# Side-chain changes in a minibinder against a cell wall hydrolase

Target, a cell wall hydrolase from Aurantimonas coralicida or one domain of it: MKITAPDIEVLARTVYGEARGESALGKLAVAWVVVNRAKRARSGLAAACLKSIHFSCWNNARANDANQLAMMTADLSDPVFARCVIAALQAAHGLAPDPTGGARHYHALGVRPRWARGKSYETIGRHRFYRGID

Starting minibinder: METYEARLVRYERDKKTGRERPVGATSFVGATSAEALINAFVHIAAHGSTLDPEAAKMSRSPDAISFRLVSTDPDDDSGTRSVYDITVRRR

Co-folded model of the target and the binder:
Amino acid sequence: MKITAPDIEVLARTVYGEARGESALGKLAVAWVVVNRAKRARSGLAAACLKSIHFSCWNNARANDANQLAMMTADLSDPVFARCVIAALQAAHGLAPDPTGGARHYHALGVRPRWARGKSYETIGRHRFYRGID
Amino acid sequence: METYEARLVRYERDKKTGRERPVGATSFVGATSAEALINAFVHIAAHGSTLDPEAAKMSRSPDAISFRLVSTDPDDDSGTRSVYDITVRRR
């Protein structure tokens, strides 16, 4: 599957919206979740990012939320966004190994979703990543 | 029309001394800075290095944004490690 510049831009903005405060490894982990979802769904990376029920950062992009506005306007002059672009490129092209081991679900530590009850997880930064949830 | 260049220099870094020797350089163009950077990464991916995400460094100047990427070394059998400098600027 060919990965395009628009795919990488949408992925990087997703990582920025979901994990801009995370370490390089934490950003990579979120980027890999998108890659793993796209592979499972046999879809493009942009399509996987824009499913609103999967990523809260896209749900209110037009609602003047400060976080989402920053996500939509960031560019490479922002060093945090530049790190998100690097994480997106590393995951999309397989240049760094998947730290989640194939996870397709995650949530922030302050969230307790019903689908996560009783499931095994790996913690990377402030997120729990779950393998084997279909 | 504005275009962007990503100049990629690959170095071999001596693991013992930390000295770096340039071993190749090439440039990639894009209509945006992101496209130029993506083309440089496609080249790195095609030529086989796994990168350490925690070793990546970035810097910027008024006219360029630079990235330093370091390969992983899962085996301890070579004396060197690949390092990539990518500098992205308007042409």

The site is largely helical and nonpolar. The binder's helix rests on target A5, I8, I86, L89 and L95, the following loop reaches target L28, R83, L95 and A96, and two strands cover target L76, S77 and A82.

All structures and binding effects described here are computed, and none is measured. Each mutant is built from and compared with the template, the best design up to that point.

## The binder's helix and its neighbors

L51->S: predicted binding holds steady versus the template. This loop residue stops packing against target L95 but keeps their backbone hydrogen bond and adds one to target Q90. The polar gain may offset the nonpolar loss. The template keeps leucine.

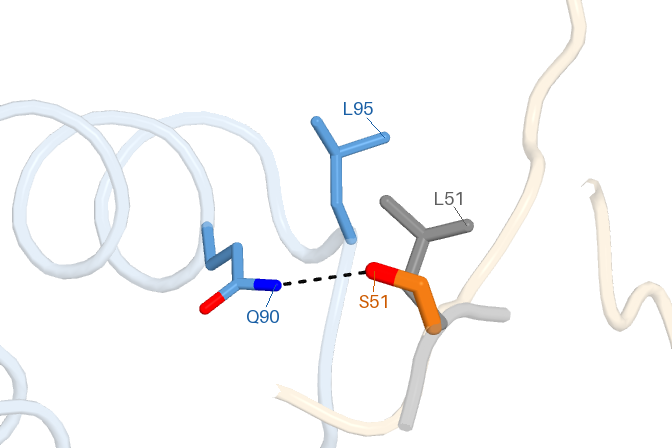
L51->S near target Q90 and L95, with the old side chain gray, the new one orange and target residues blue, as in all close-ups. In every panel, a dashed line is a polar contact in that particular model; only those that persist from model to model count as bonds in the text.

Predicted binding after A34->L improves greatly. The helix alanine only grazes target L76, whereas leucine packs against target E9, probably filling space that a methyl group leaves empty. This mutant becomes the template.

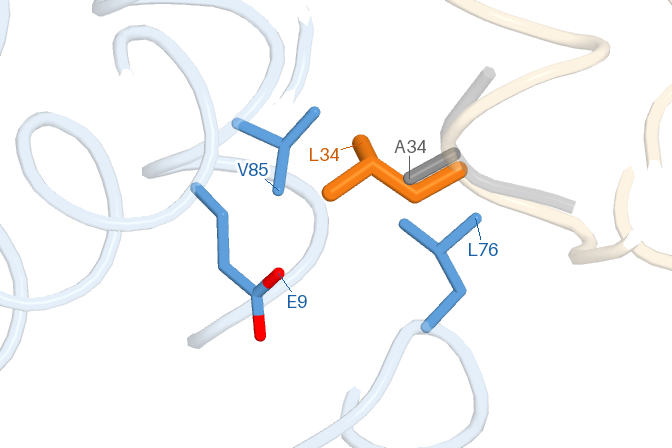
A34->L near target E9, L76 and V85.

At first look, T26->N + S49->V + M58->V seems to help predicted binding. Binder position 26 stays off the interface, and 49 still only brushes target L95. Strand residue V58 retains target A82 and R83 but loses P79. These contacts do not explain the gain, and all three changes are carried forward.

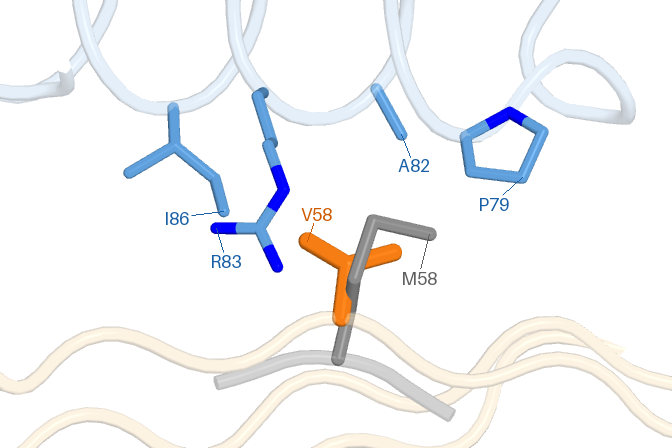
M58->V near target P79, A82, R83 and I86.

Taken as a whole, the L37->F + F41->L + V42->G mutant is predicted to bind far less tightly than the template. On the helix, F37 trades target L89 for V85 and I86, while L41 loses target L95. Glycine gives up a faint contact with target H93 and may also destabilize the helix.

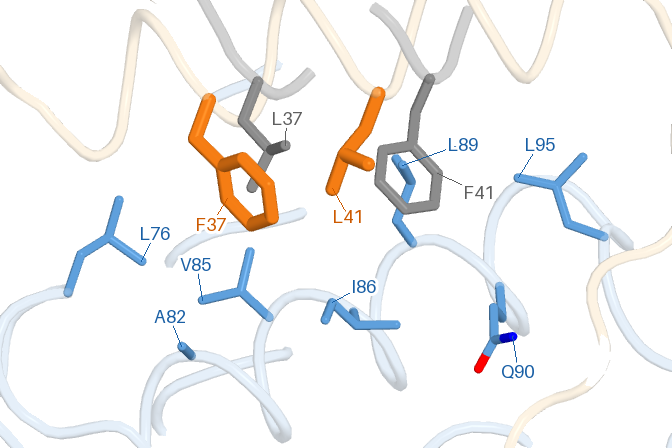
L37->F + F41->L near target L76, V85, I86, L89 and L95.

For L34->R + A45->I + A56->K, the predicted verdict is strongly unfavorable. The mutant cannot be placed reliably on the target. Charged side chains replace those that packed against target E9, V85 and I86, and a bulkier one replaces the alanine beside target L95. Any of these could be responsible.

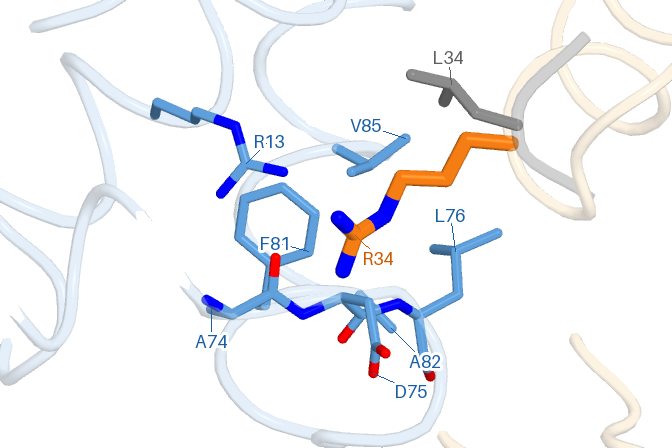
L34->R laid onto the earlier pose, near target R13, L76, F81 and V85.

## The strands and the middle of the helix

A45->G + I65->T + F67->L: modelled binding is about level with the template. G45 nearly loses target L95. On the strand, T65 exchanges packing for a hydrogen bond to the backbone of target L76, and L67 keeps target I86 but not A82. Binder L69 also reaches that isoleucine, perhaps compensating. The template is unchanged.

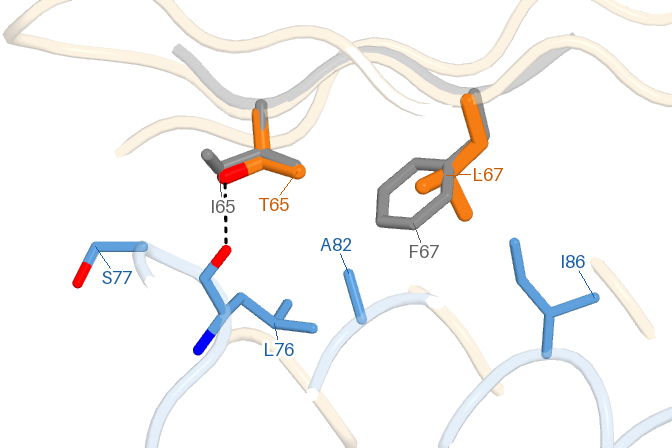
I65->T + F67->L near target L76, S77, A82 and I86.

Predicted binding after F41->L deteriorates. Leucine keeps target L89 and gains I86 but no longer reaches L95, and binder L37 loses target L89. Despite new contacts elsewhere on the helix, the longer aromatic side chain appears to suit this pose better.

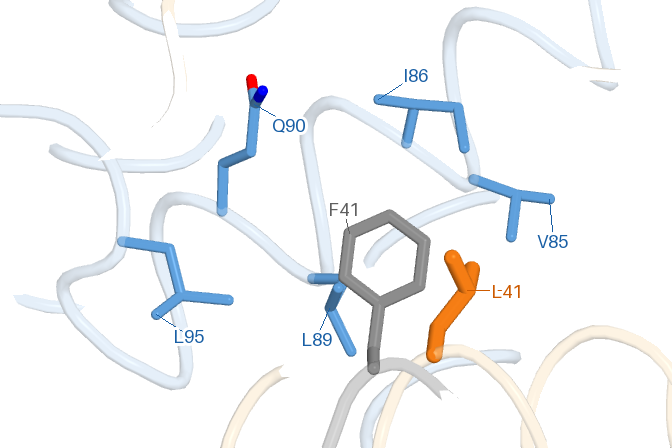
F41->L near target I86, L89 and L95.

On inspection, L34->N + I38->M + F41->R seems to hurt predicted binding. The binder adopts a different pose, with these residues facing target V10, L50, W58 and M72, and R41 lying near the like charge of target R13. Polar groups on the helix's nonpolar face probably disfavor the original fit.

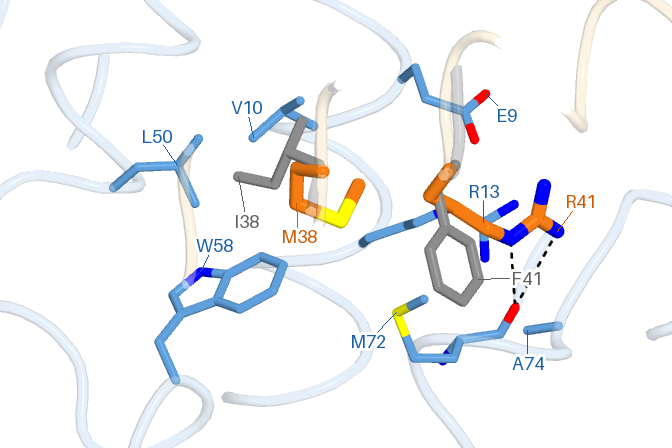
I38->M + F41->R near target V10, R13, L50, W58 and M72, with the old binder laid onto the new pose.

The L37->V + F41->L + R60->Q mutant may well bind less tightly than the template, as modelled. The shorter helix side chains lose target L89 at position 37 and target L95 at 41, while Q60 preserves the hydrogen bond to the backbone of target S77. F41->L alone could account for the decline.

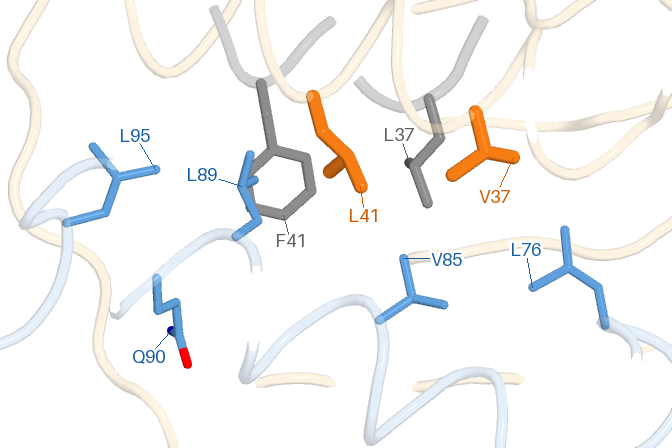
L37->V + F41->L near target L76, L89 and L95.

For S33->Y + F41->L + V58->E, the computed verdict is strongly unfavorable. Y33 still only skims target L76, and L41 again loses target L95. E58 forms a salt bridge with target R83 but leaves A82. The cost of placing a charge on this partly nonpolar patch may outweigh the pairing.

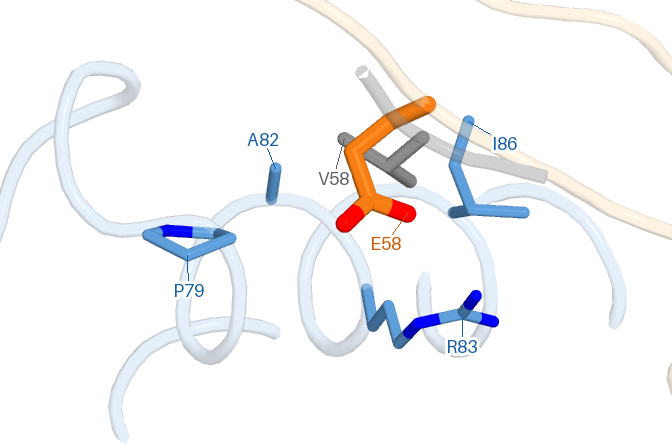
V58->E near target P79, A82, R83 and I86.

## The loop and the flanking helix

L37->F + F41->L + P53->I: predicted binding improves over the template. The pose shifts. Loop proline lay on target L28 and A96, whereas I53 packs against target A24, R83, I86 and A87 and hydrogen-bonds to R83 through its backbone. F37 covers target L76 and V85, and L41 covers target I86 and L89. Binder T50 replaces L51 in bonding to the backbone of target L95.

The same two helix changes fared badly alongside V42->G, so their value probably depends on context. All three changes enter the template.

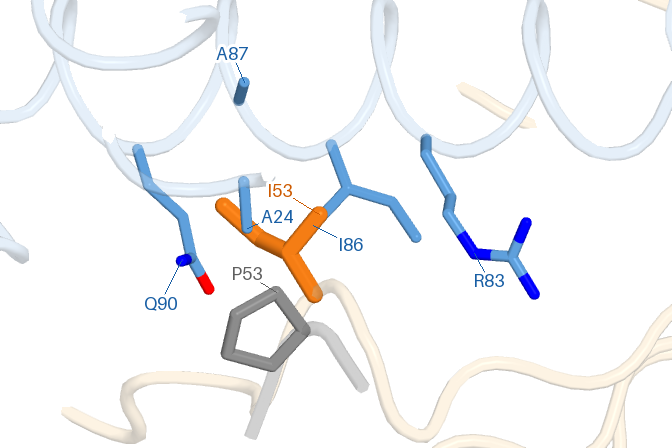
P53->I near target A24, R83, I86 and A87, with the old binder laid onto the new pose.

Predicted binding after L41->V + I53->L + R60->N deteriorates sharply. V41 loses target I86, and L53 loses both its packing and its hydrogen bond with target R83. A new bond from N60 to the backbone of target S77 does not make up the deficit. Side-chain shape may matter here as much as nonpolar character.

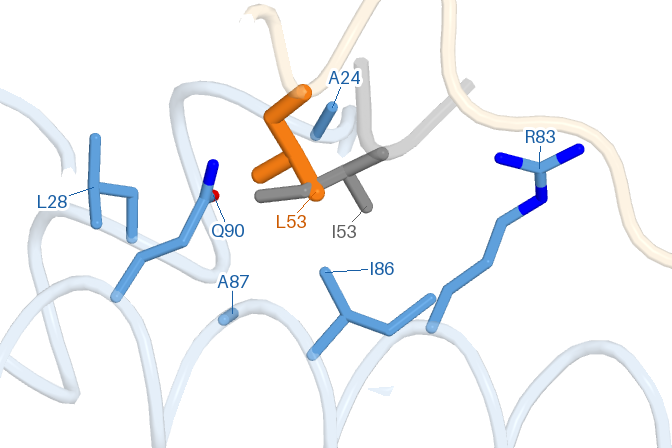
I53->L near target A24, R83, I86 and A87.

At first look, E54->Q seems neutral for predicted binding. The loop glutamate packs against target A24 and hydrogen-bonds to its backbone, while glutamine makes only glancing contact. Binder I53 also loses its bond to target R83 and its contact with I86, at no evident cost. E54 stays.

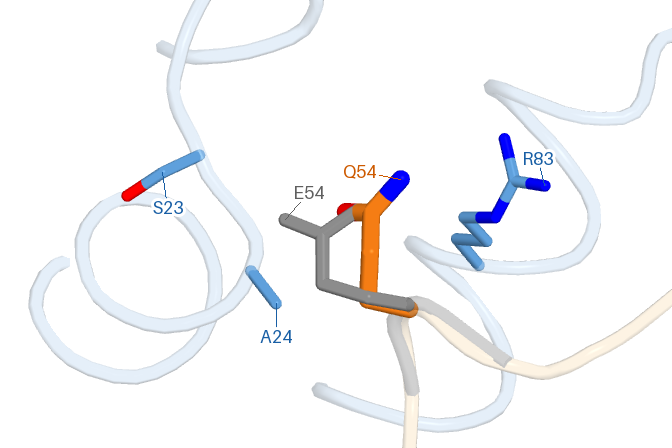
E54->Q near target S23, A24 and R83.

Taken together, L51->F + I53->F + F67->S is expected to bind far less tightly than the template. F51 loses the hydrogen bond to target Q90. F53 keeps target I86 and gains A82 but leaves A24, R83 and A87, and S67 comes away from target L76. The rings may be too bulky to seat the loop, whose T50 and E54 also lose their hydrogen bonds.

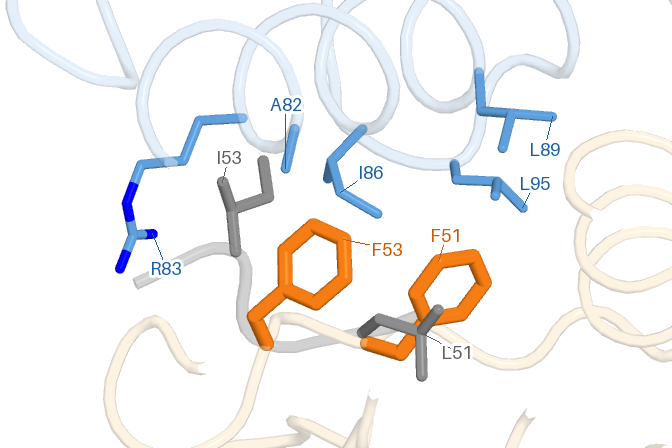
L51->F + I53->F near target A82, R83, I86 and L89, with the old binder laid onto the new pose.

For I38->W + L41->F + V58->F, the predicted verdict is unfavorable. W38 spreads from target A5 and I8 to I3, T4, L89 and H93, hydrogen-bonding to the histidine. F41 reaches target L95, and F58 moves to target A82. However, the pose shifts and binder L34 loses target L76 and F81, so the added bulk may displace useful packing.

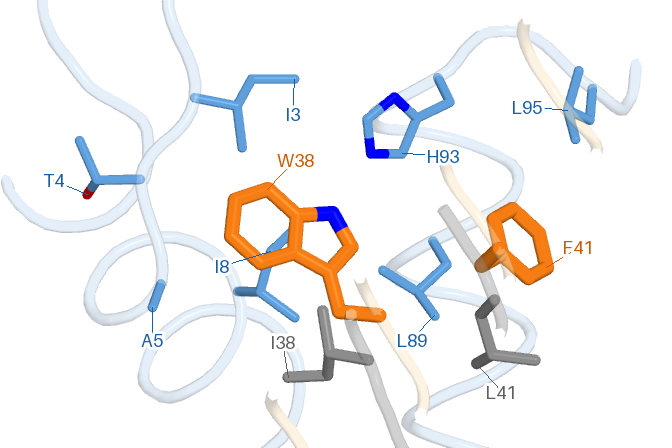
I38->W + L41->F near target I3, A5, I8, L89, H93 and L95.

## The loop beside target A24 and R83

I53->P: predicted binding falls far below that of the template. Proline touches only target L28, and binder L41 and L51 both lose target I86. This single reversion shows that the template depends on I53, probably both for its own packing and for positioning its neighbors.

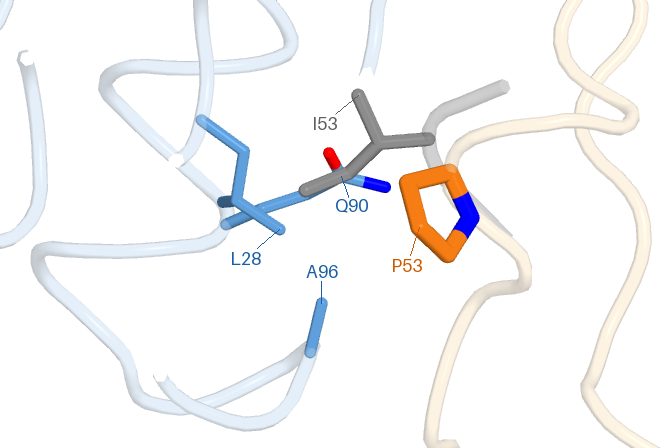
I53->P near target L28, Q90 and A96, with the old binder laid onto the new pose.

Predicted binding after E54->K remains comparable. Lysine loses the hydrogen bond to target A24 and only brushes A24 and R83. Tolerance of a reversed charge suggests a largely exposed position. The change is not kept.

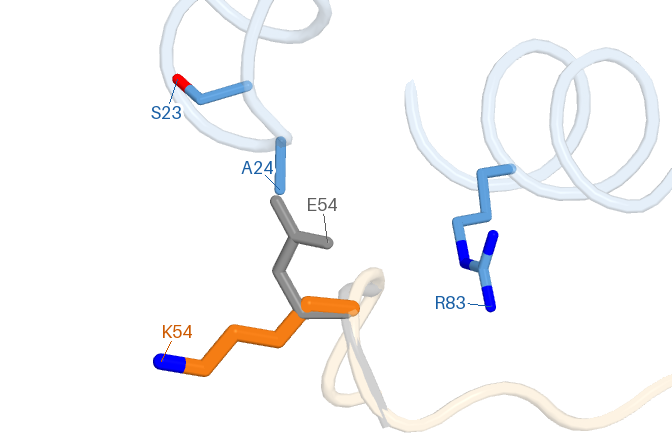
E54->K near target S23, A24 and R83.

On inspection, E54->A also seems neutral for predicted binding. Alanine has little contact with target A24, and binder I53 loses its hydrogen bond to target R83. As with glutamine, these polar links appear dispensable, and the template stands.

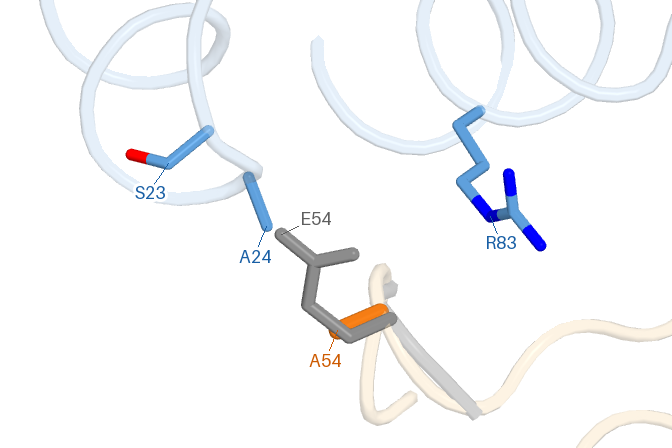
E54->A near target S23, A24 and R83.

## The interface as a whole

The best design carries T26->N + A34->L + L37->F + F41->L + S49->V + P53->I + M58->V. It has a confidently modelled interface and is predicted to bind far better than the starting design.

Final minibinder: METYEARLVRYERDKKTGRERPVGANSFVGATSLEAFINALVHIAAHGVTLDIEAAKVSRSPDAISFRLVSTDPDDDSGTRSVYDITVRRR

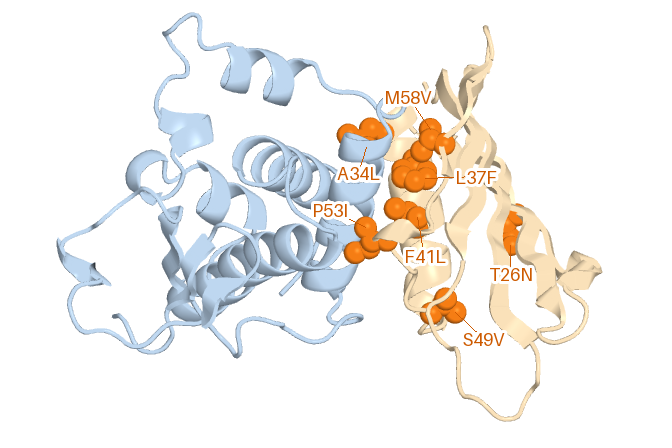
The final complex, with the target pale blue, the binder pale orange and side chains that differ from the start as orange spheres.

The predictions favor closely fitted nonpolar side chains. The clearest cases are leucine at binder position 34, against target E9, L76, F81 and V85, and isoleucine at 53, against target A24, R83, I86 and A87. Between them, binder F37, I38 and L41 cover target L76, V85, A5, I8, I86 and L89, although these residues are not individually shown to be optimal. Position 41 appears to depend on the pose, since phenylalanine outperforms leucine before the loop changes. Position 54 accepts acidic, basic, neutral polar and small residues.

The predictions disfavor proline at 53 in the final setting. With less certainty, because the changes come in groups, they also disfavor charges at 34, 41, 56 or 58, glycine at 42, leucine at 53, and added aromatic bulk at 38, 51, 53 or 58. A new salt bridge or hydrogen bond does not by itself ensure better predicted binding to this target.